Q: The target is a methyltransferase small domain-containing protein from a Marinimicrobia bacterium, and the binder is a 93-residue minibinder. What does the site look like, given these two sequences?
Target: MGSLHGLSVLDIFAGSGILGFEAASRGAAKLTFVDNNRKVIELIKANCYKLGNEVQSNVFCSKWDMFLKQKYQYDIIFADPPYGKIDIAQLTEKCFSSLLNNGRFILESSKRDDIPTGGIIKHYGDTIVTIWTKSV
Starting binder: MRRRERRYVRRLIRVLKRLAREAPGNPAIRKALRRLIFFRDIFPEPSPSADSASGPQFFIEYYLRHENPDSPDVRRALRVLRRFREEDRRLRR

A: The site has a greasy center, with the target's L19 on a helix and F78, I106, V129 and I131 on strands. Around it lie charged target residues: E22, R26, K50, D80, E108 and K122. The binder covers it with its second and third helices and the loop between them. Each complex is a predicted model, and each effect on binding is a computational call based on how a structure prediction model scored the interface; nothing here is measured.

Q: Start with F59W. Binder F59, on the third helix, packs against the target's F21. What does a larger aromatic do?

A: F59W is predicted to be beneficial, so it enters the working design. W59 still packs on the target's F21, adds L51, and its side chain hydrogen-bonds to the backbone of F21. The likely reason is size: tryptophan has more aromatic surface to bury.

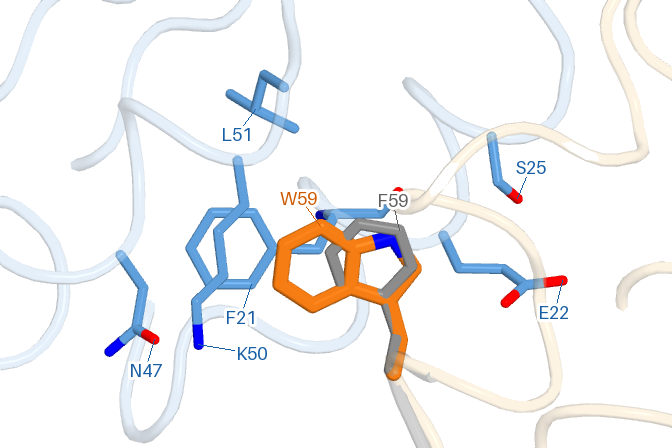
Close-up of F59W, with the old side chain in gray, the new one in orange and target residues including F21, N47, K50 and L51 in blue. These views use one predicted model apiece and draw its polar contacts as dashes; only those that persist from model to model count as bonds in the text.

Q: Now F38W. Binder F38, on the second helix, packs on the target's F78, I106, Y124 and V129.

A: This one is predicted to be neutral, and the working design stays as it is. W38 keeps all four contacts and adds L19 and a hydrogen bond to the target's E108. Phenylalanine probably fills this greasy patch well enough already that the extra bulk adds little.

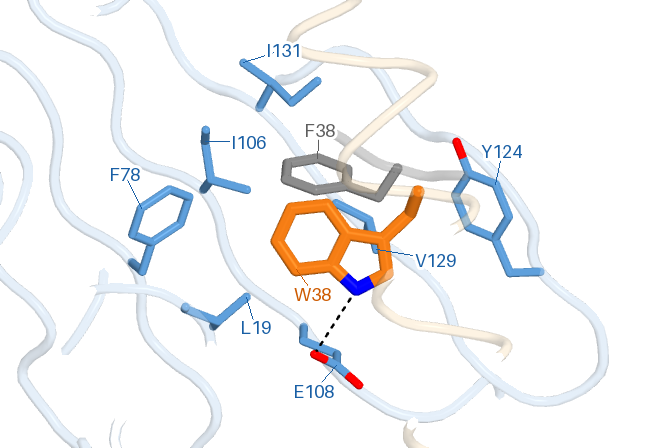
Close-up of F38W beside target residues L19, F78, I106, E108, Y124, V129 and I131.

Q: What about F43E? In the loop, binder F43 packs on the target's L4, I76, F78, R104 and I106, while its backbone hydrogen-bonds to R26.

A: The prediction is deleterious, and F43 stays. The E43 side chain hydrogen-bonds to the backbone of the target's S3 and L4 and lies against R26, but it no longer packs on I76, F78 or I106. A charged side chain is probably a poor replacement for an aromatic one in such greasy surroundings.

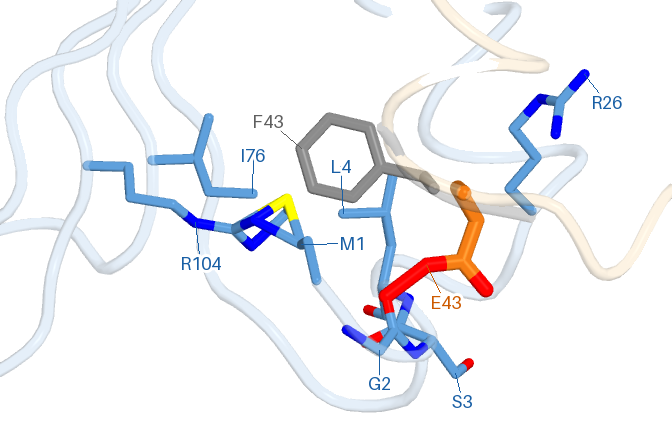
Close-up of F43E near target residues G2, S3, L4, R26, I76 and R104.

Q: Next, a triple: I37R/F38M/P56S. Binder I37 packs on the target's Y124, F38 sits in the greasy patch, and P56 is only near E22 and S25.

A: Together they are predicted to be beneficial, and all three join the working design. R37 still packs on Y124, M38 keeps F78, Y124 and V129, and S56 gains a hydrogen bond to the target's E22. That new polar contact may help, but the three changes came together, so none can be credited alone.

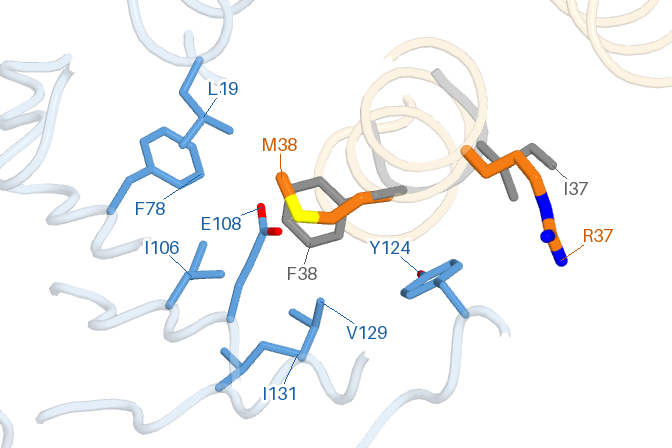
Close-up of I37R and F38M with target residues L19, F78, I106, E108, Y124, V129 and I131.

Q: Then L36D. Binder L36 makes only slight contact with the target's E22 and R26, so is there room for an acid?

A: L36D is predicted to be strongly deleterious and is dropped. D36 does form a salt bridge with the target's R26, but it also brings a negative charge close to E22, and that repulsion is a plausible cost. The contacts do not fully explain so large a drop.

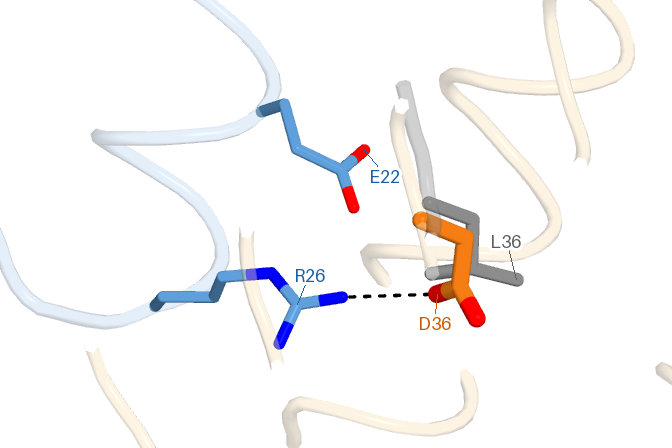
Close-up of L36D between target residues E22 and R26.

Q: Consider M38R. In the working design, binder M38 packs on the target's F78, Y124 and V129.

A: It is predicted to be strongly deleterious, so methionine stays. The model cannot place R38 with confidence, so no new contacts can be described. A positive charge probably suits this greasy patch badly, whereas phenylalanine, tryptophan and methionine are all uncharged.

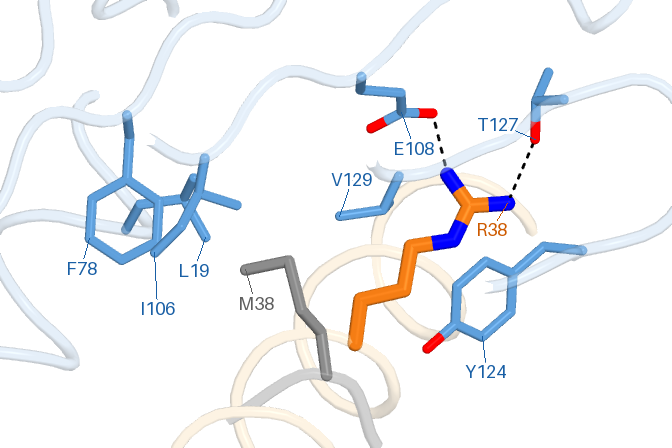
Close-up of M38R with target residues L19, F78, I106, E108, Y124, T127 and V129.

Q: A50K puts a long, charged side chain in a loop where binder A50 only brushes the target's S25. What happens?

A: The change is predicted to be neutral and is not carried forward. K50 forms a salt bridge with the target's E54 and hydrogen-bonds to the backbone of A24, while binder W59 loses its packing on N47. The contacts do not settle why the added salt bridge brings no gain.

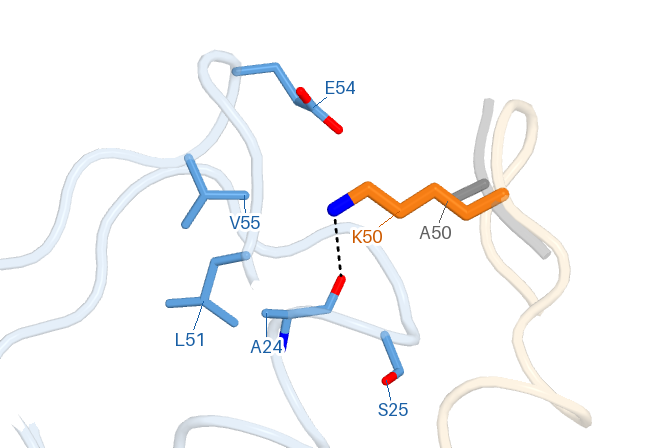
Close-up of A50K near target residues A24, S25, L51, E54 and V55.

Q: Another triple: R34Y/F39M/P46D. Binder R34 has a salt bridge with the target's E108 and packs on Y124 and T127; F39 packs on L4, L19, E22, A23, R26 and F78; P46 has no steady contact.

A: The set is predicted to be deleterious, and the working design is unchanged. Y34 keeps only Y124, and M39 loses L4 and L19. D46 gains hydrogen bonds around the target's S3, L4 and R26. Lost packing and the lost salt bridge may outweigh those gains, though the trial cannot separate the three.

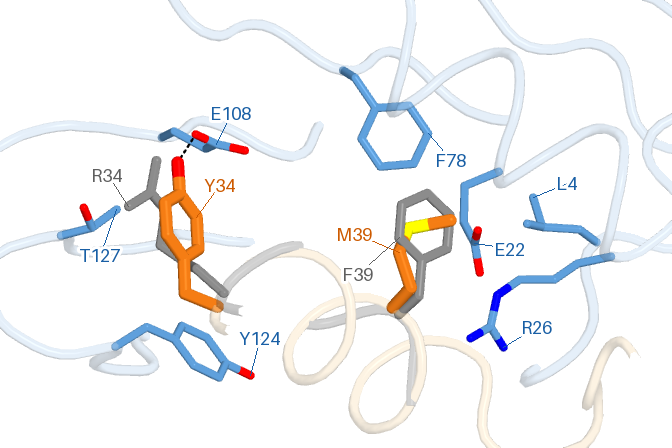
Close-up of R34Y and F39M with target residues L4, E22, R26, F78, E108, Y124 and T127.

Q: How about R35N/M38R/F43M? Binder R35 packs on the target's L19 and has salt bridges with D80 and E108; M38 and F43 both pack into the greasy center.

A: The prediction is strongly deleterious, and none is kept. None of the three new side chains has a confident position, so their contacts cannot be read. M38R was already strongly deleterious alone and may account for much of this; the effects of R35N and F43M remain unknown.

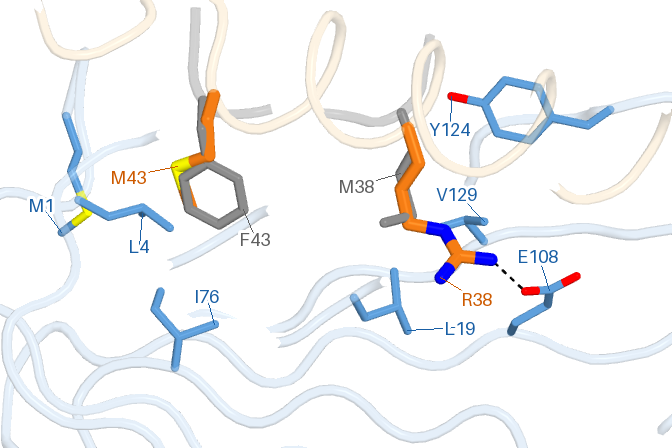
Close-up of M38R and F43M with target residues M1, L4, L19, I76, E108, Y124 and V129.

Q: R40N swaps a charged side chain for a smaller polar one. Binder R40 sits at the edge, barely reaching the target's R26.

A: R40N is predicted to be neutral, and arginine stays. N40 is just as marginal to R26, so there was probably little interaction to lose.

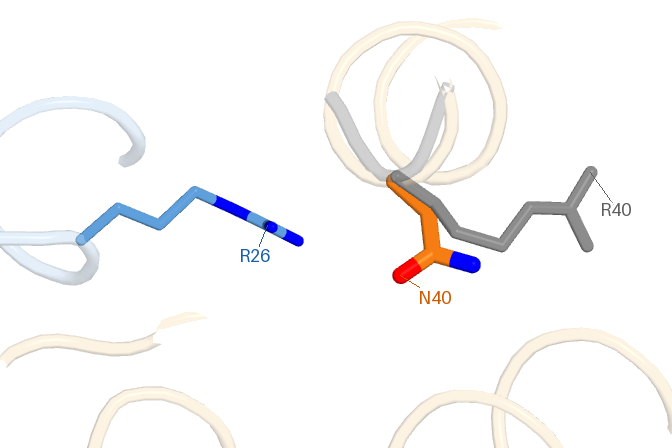
Close-up of R40N near target residue R26.

Q: With the other changes in place, does W59 still matter? W59F restores phenylalanine where binder W59 now packs on the target's F21, N47, K50 and L51.

A: Reverting it is predicted to be deleterious, so W59 stays. F59 keeps F21 and L51 but loses N47 and K50. This mirrors the F59W result and again points to the larger aromatic surface.

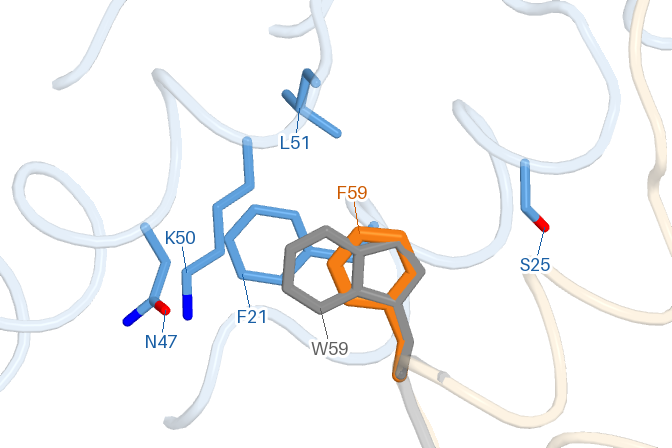
Close-up of W59F with target residues F21, S25, N47, K50 and L51.

Q: Now R35Y/S52G/Y62A. Binder R35 bridges the target's D80 and E108 and packs on L19; the S52 side chain hydrogen-bonds to the backbone of S25; Y62 packs on F21, L43 and N47 and hydrogen-bonds to N47.

A: The combination is predicted to be neutral and is left out. Y35 packs on the target's I18, L19 and E108 and hydrogen-bonds to D80. G52 keeps a backbone-to-backbone bond with S25, but A62 has no steady contact. Gains at 35 could be masking a loss at 62; the trial cannot tell.

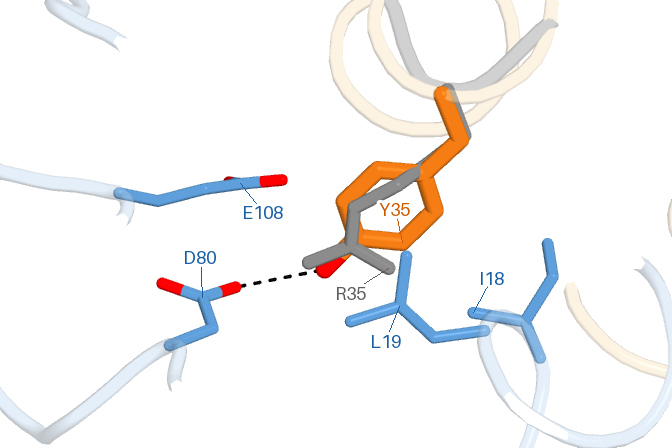
Close-up of R35Y with target residues I18, L19, D80 and E108.

Q: What of R35N/F39Q/D41N? R35 and F39 keep the contacts already described, and binder D41 hydrogen-bonds to the target's Y124.

A: It is predicted to be strongly deleterious and is rejected. The whole pose shifts: N35 hydrogen-bonds to the target's S16, Q39 to E22, and the backbone of N41 to Y124, while binder R34 leaves E108, Y124 and T127. Replacing F39 with a polar side chain may weaken the greasy packing, but no single change can be blamed.

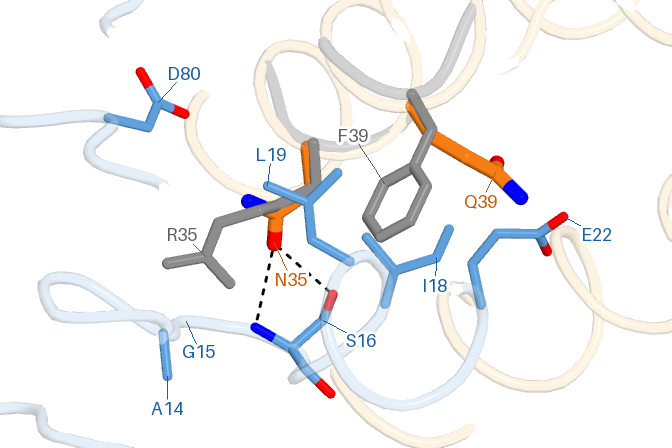
Close-up of R35N and F39Q, with the old binder laid onto the new pose, near target residues including S16, I18, L19, E22 and D80.

Q: R34F/R35Y removes two positive charges at once. Binder R34 has its salt bridge with the target's E108 and packs on Y124 and T127, and R35 bridges D80 and E108.

A: The pair is predicted to be beneficial and becomes part of the working design. F34 packs on the target's E108, Y124, T127 and V129, Y35 packs on I18 and L19, and binder K31 takes up a salt bridge with E108. Aromatic packing probably repays the lost charge pairs, though the two mutations are not separated.

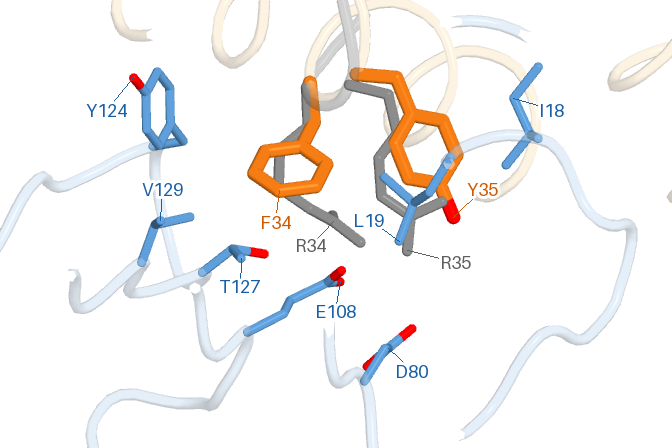
Close-up of R34F and R35Y with target residues I18, L19, D80, E108, Y124, T127 and V129.

Q: H66Q is a polar swap on the third helix, where binder H66 packs on the target's S16 and L43.

A: It is predicted to be neutral, so histidine stays. Q66 keeps L43 but loses S16, and W59 loses L51. The contact at 66 probably asks little of the side chain's identity.

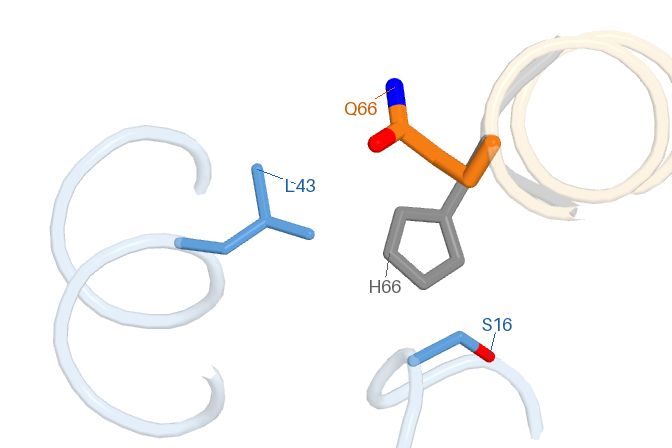
Close-up of H66Q with target residues S16 and L43.

Q: And F34R/P46F? This returns arginine where binder F34 packs on the target's E108, Y124, T127 and V129, and puts an aromatic where P46 barely meets R26.

A: Together they are predicted to be deleterious, and neither is adopted. R34 regains the salt bridge with E108 and a hydrogen bond to T127 but loses V129, and K31 gives up its own bridge to E108. F46 packs on R26. The result fits a preference for aromatic packing at 34, but P46F could also contribute.

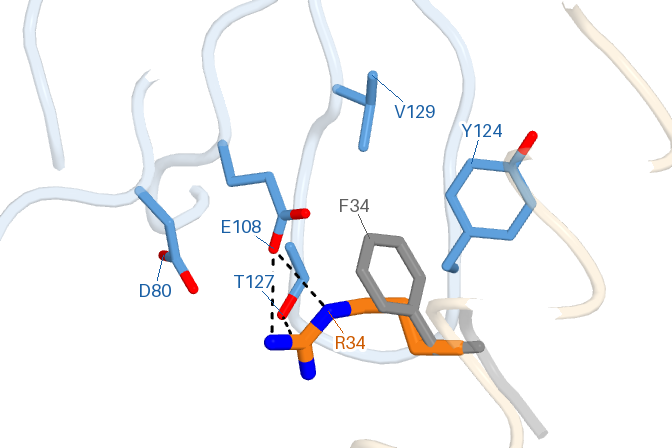
Close-up of F34R with target residues D80, E108, Y124, T127 and V129.

Q: Does R40N behave differently in this newer background? Binder R40 still barely meets the target's R26.

A: It is again predicted to be neutral, and R40 remains. N40 touches R26 no more firmly; binder D41 gains a salt bridge with the target's K122, while I42 loses I106. Those small shifts may cancel.

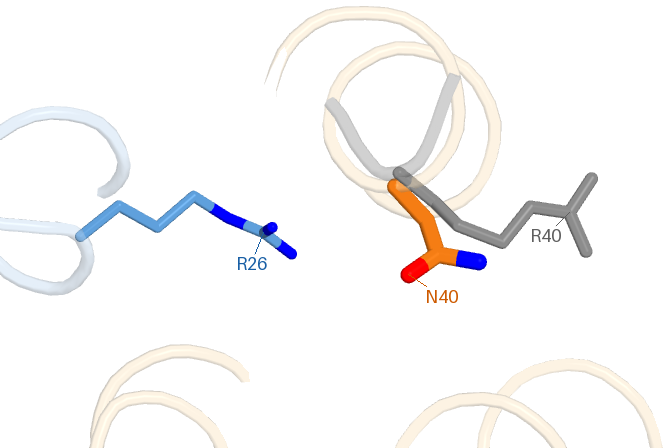
Close-up of R40N near target residue R26 in the later working design.

Q: Which design comes out best overall?

A: The one carrying R34F, R35Y, I37R, F38M, P56S and F59W, which together are predicted to be strongly beneficial relative to the start.
Best design: MRRRERRYVRRLIRVLKRLAREAPGNPAIRKALFYLRMFRDIFPEPSPSADSASGSQFWIEYYLRHENPDSPDVRRALRVLRRFREEDRRLRR

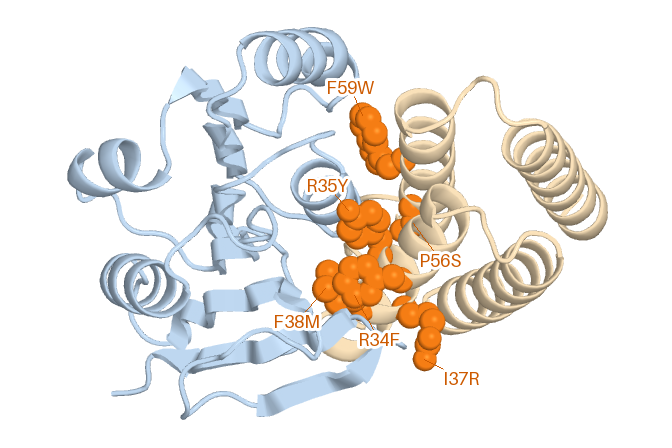
The whole complex, with the target in pale blue, the binder in pale orange and the side chains that differ from the start as orange spheres.

Q: What, then, does this target want from a binder?

A: The predictions favor a greasy, largely aromatic core with charges kept to the rim. The clearest case is 59, where tryptophan beats phenylalanine in both directions, packing on the target's F21, K50 and L51. Position 38 wants an uncharged, greasy side chain against Y124 and V129; arginine there is strongly disfavored. Position 43 favors phenylalanine among the target's L4, I76, F78 and I106, and glutamate is a poor substitute.

Phenylalanine at 34 and tyrosine at 35 are favored as a pair, with K31 serving the acidic D80 and E108. Keeping F39 looks sensible, but its replacements were only tried in groups. R37 and S56 also arrived in a group, so their separate value is open.

Avoid an acid at 36, near the target's E22. Positions 40, 50 and 66 tolerated the single changes tried, so they offer some freedom. Above all, don't count a new hydrogen bond or salt bridge as a gain in itself: L36D, F43E and A50K all made one, and none is predicted to improve binding.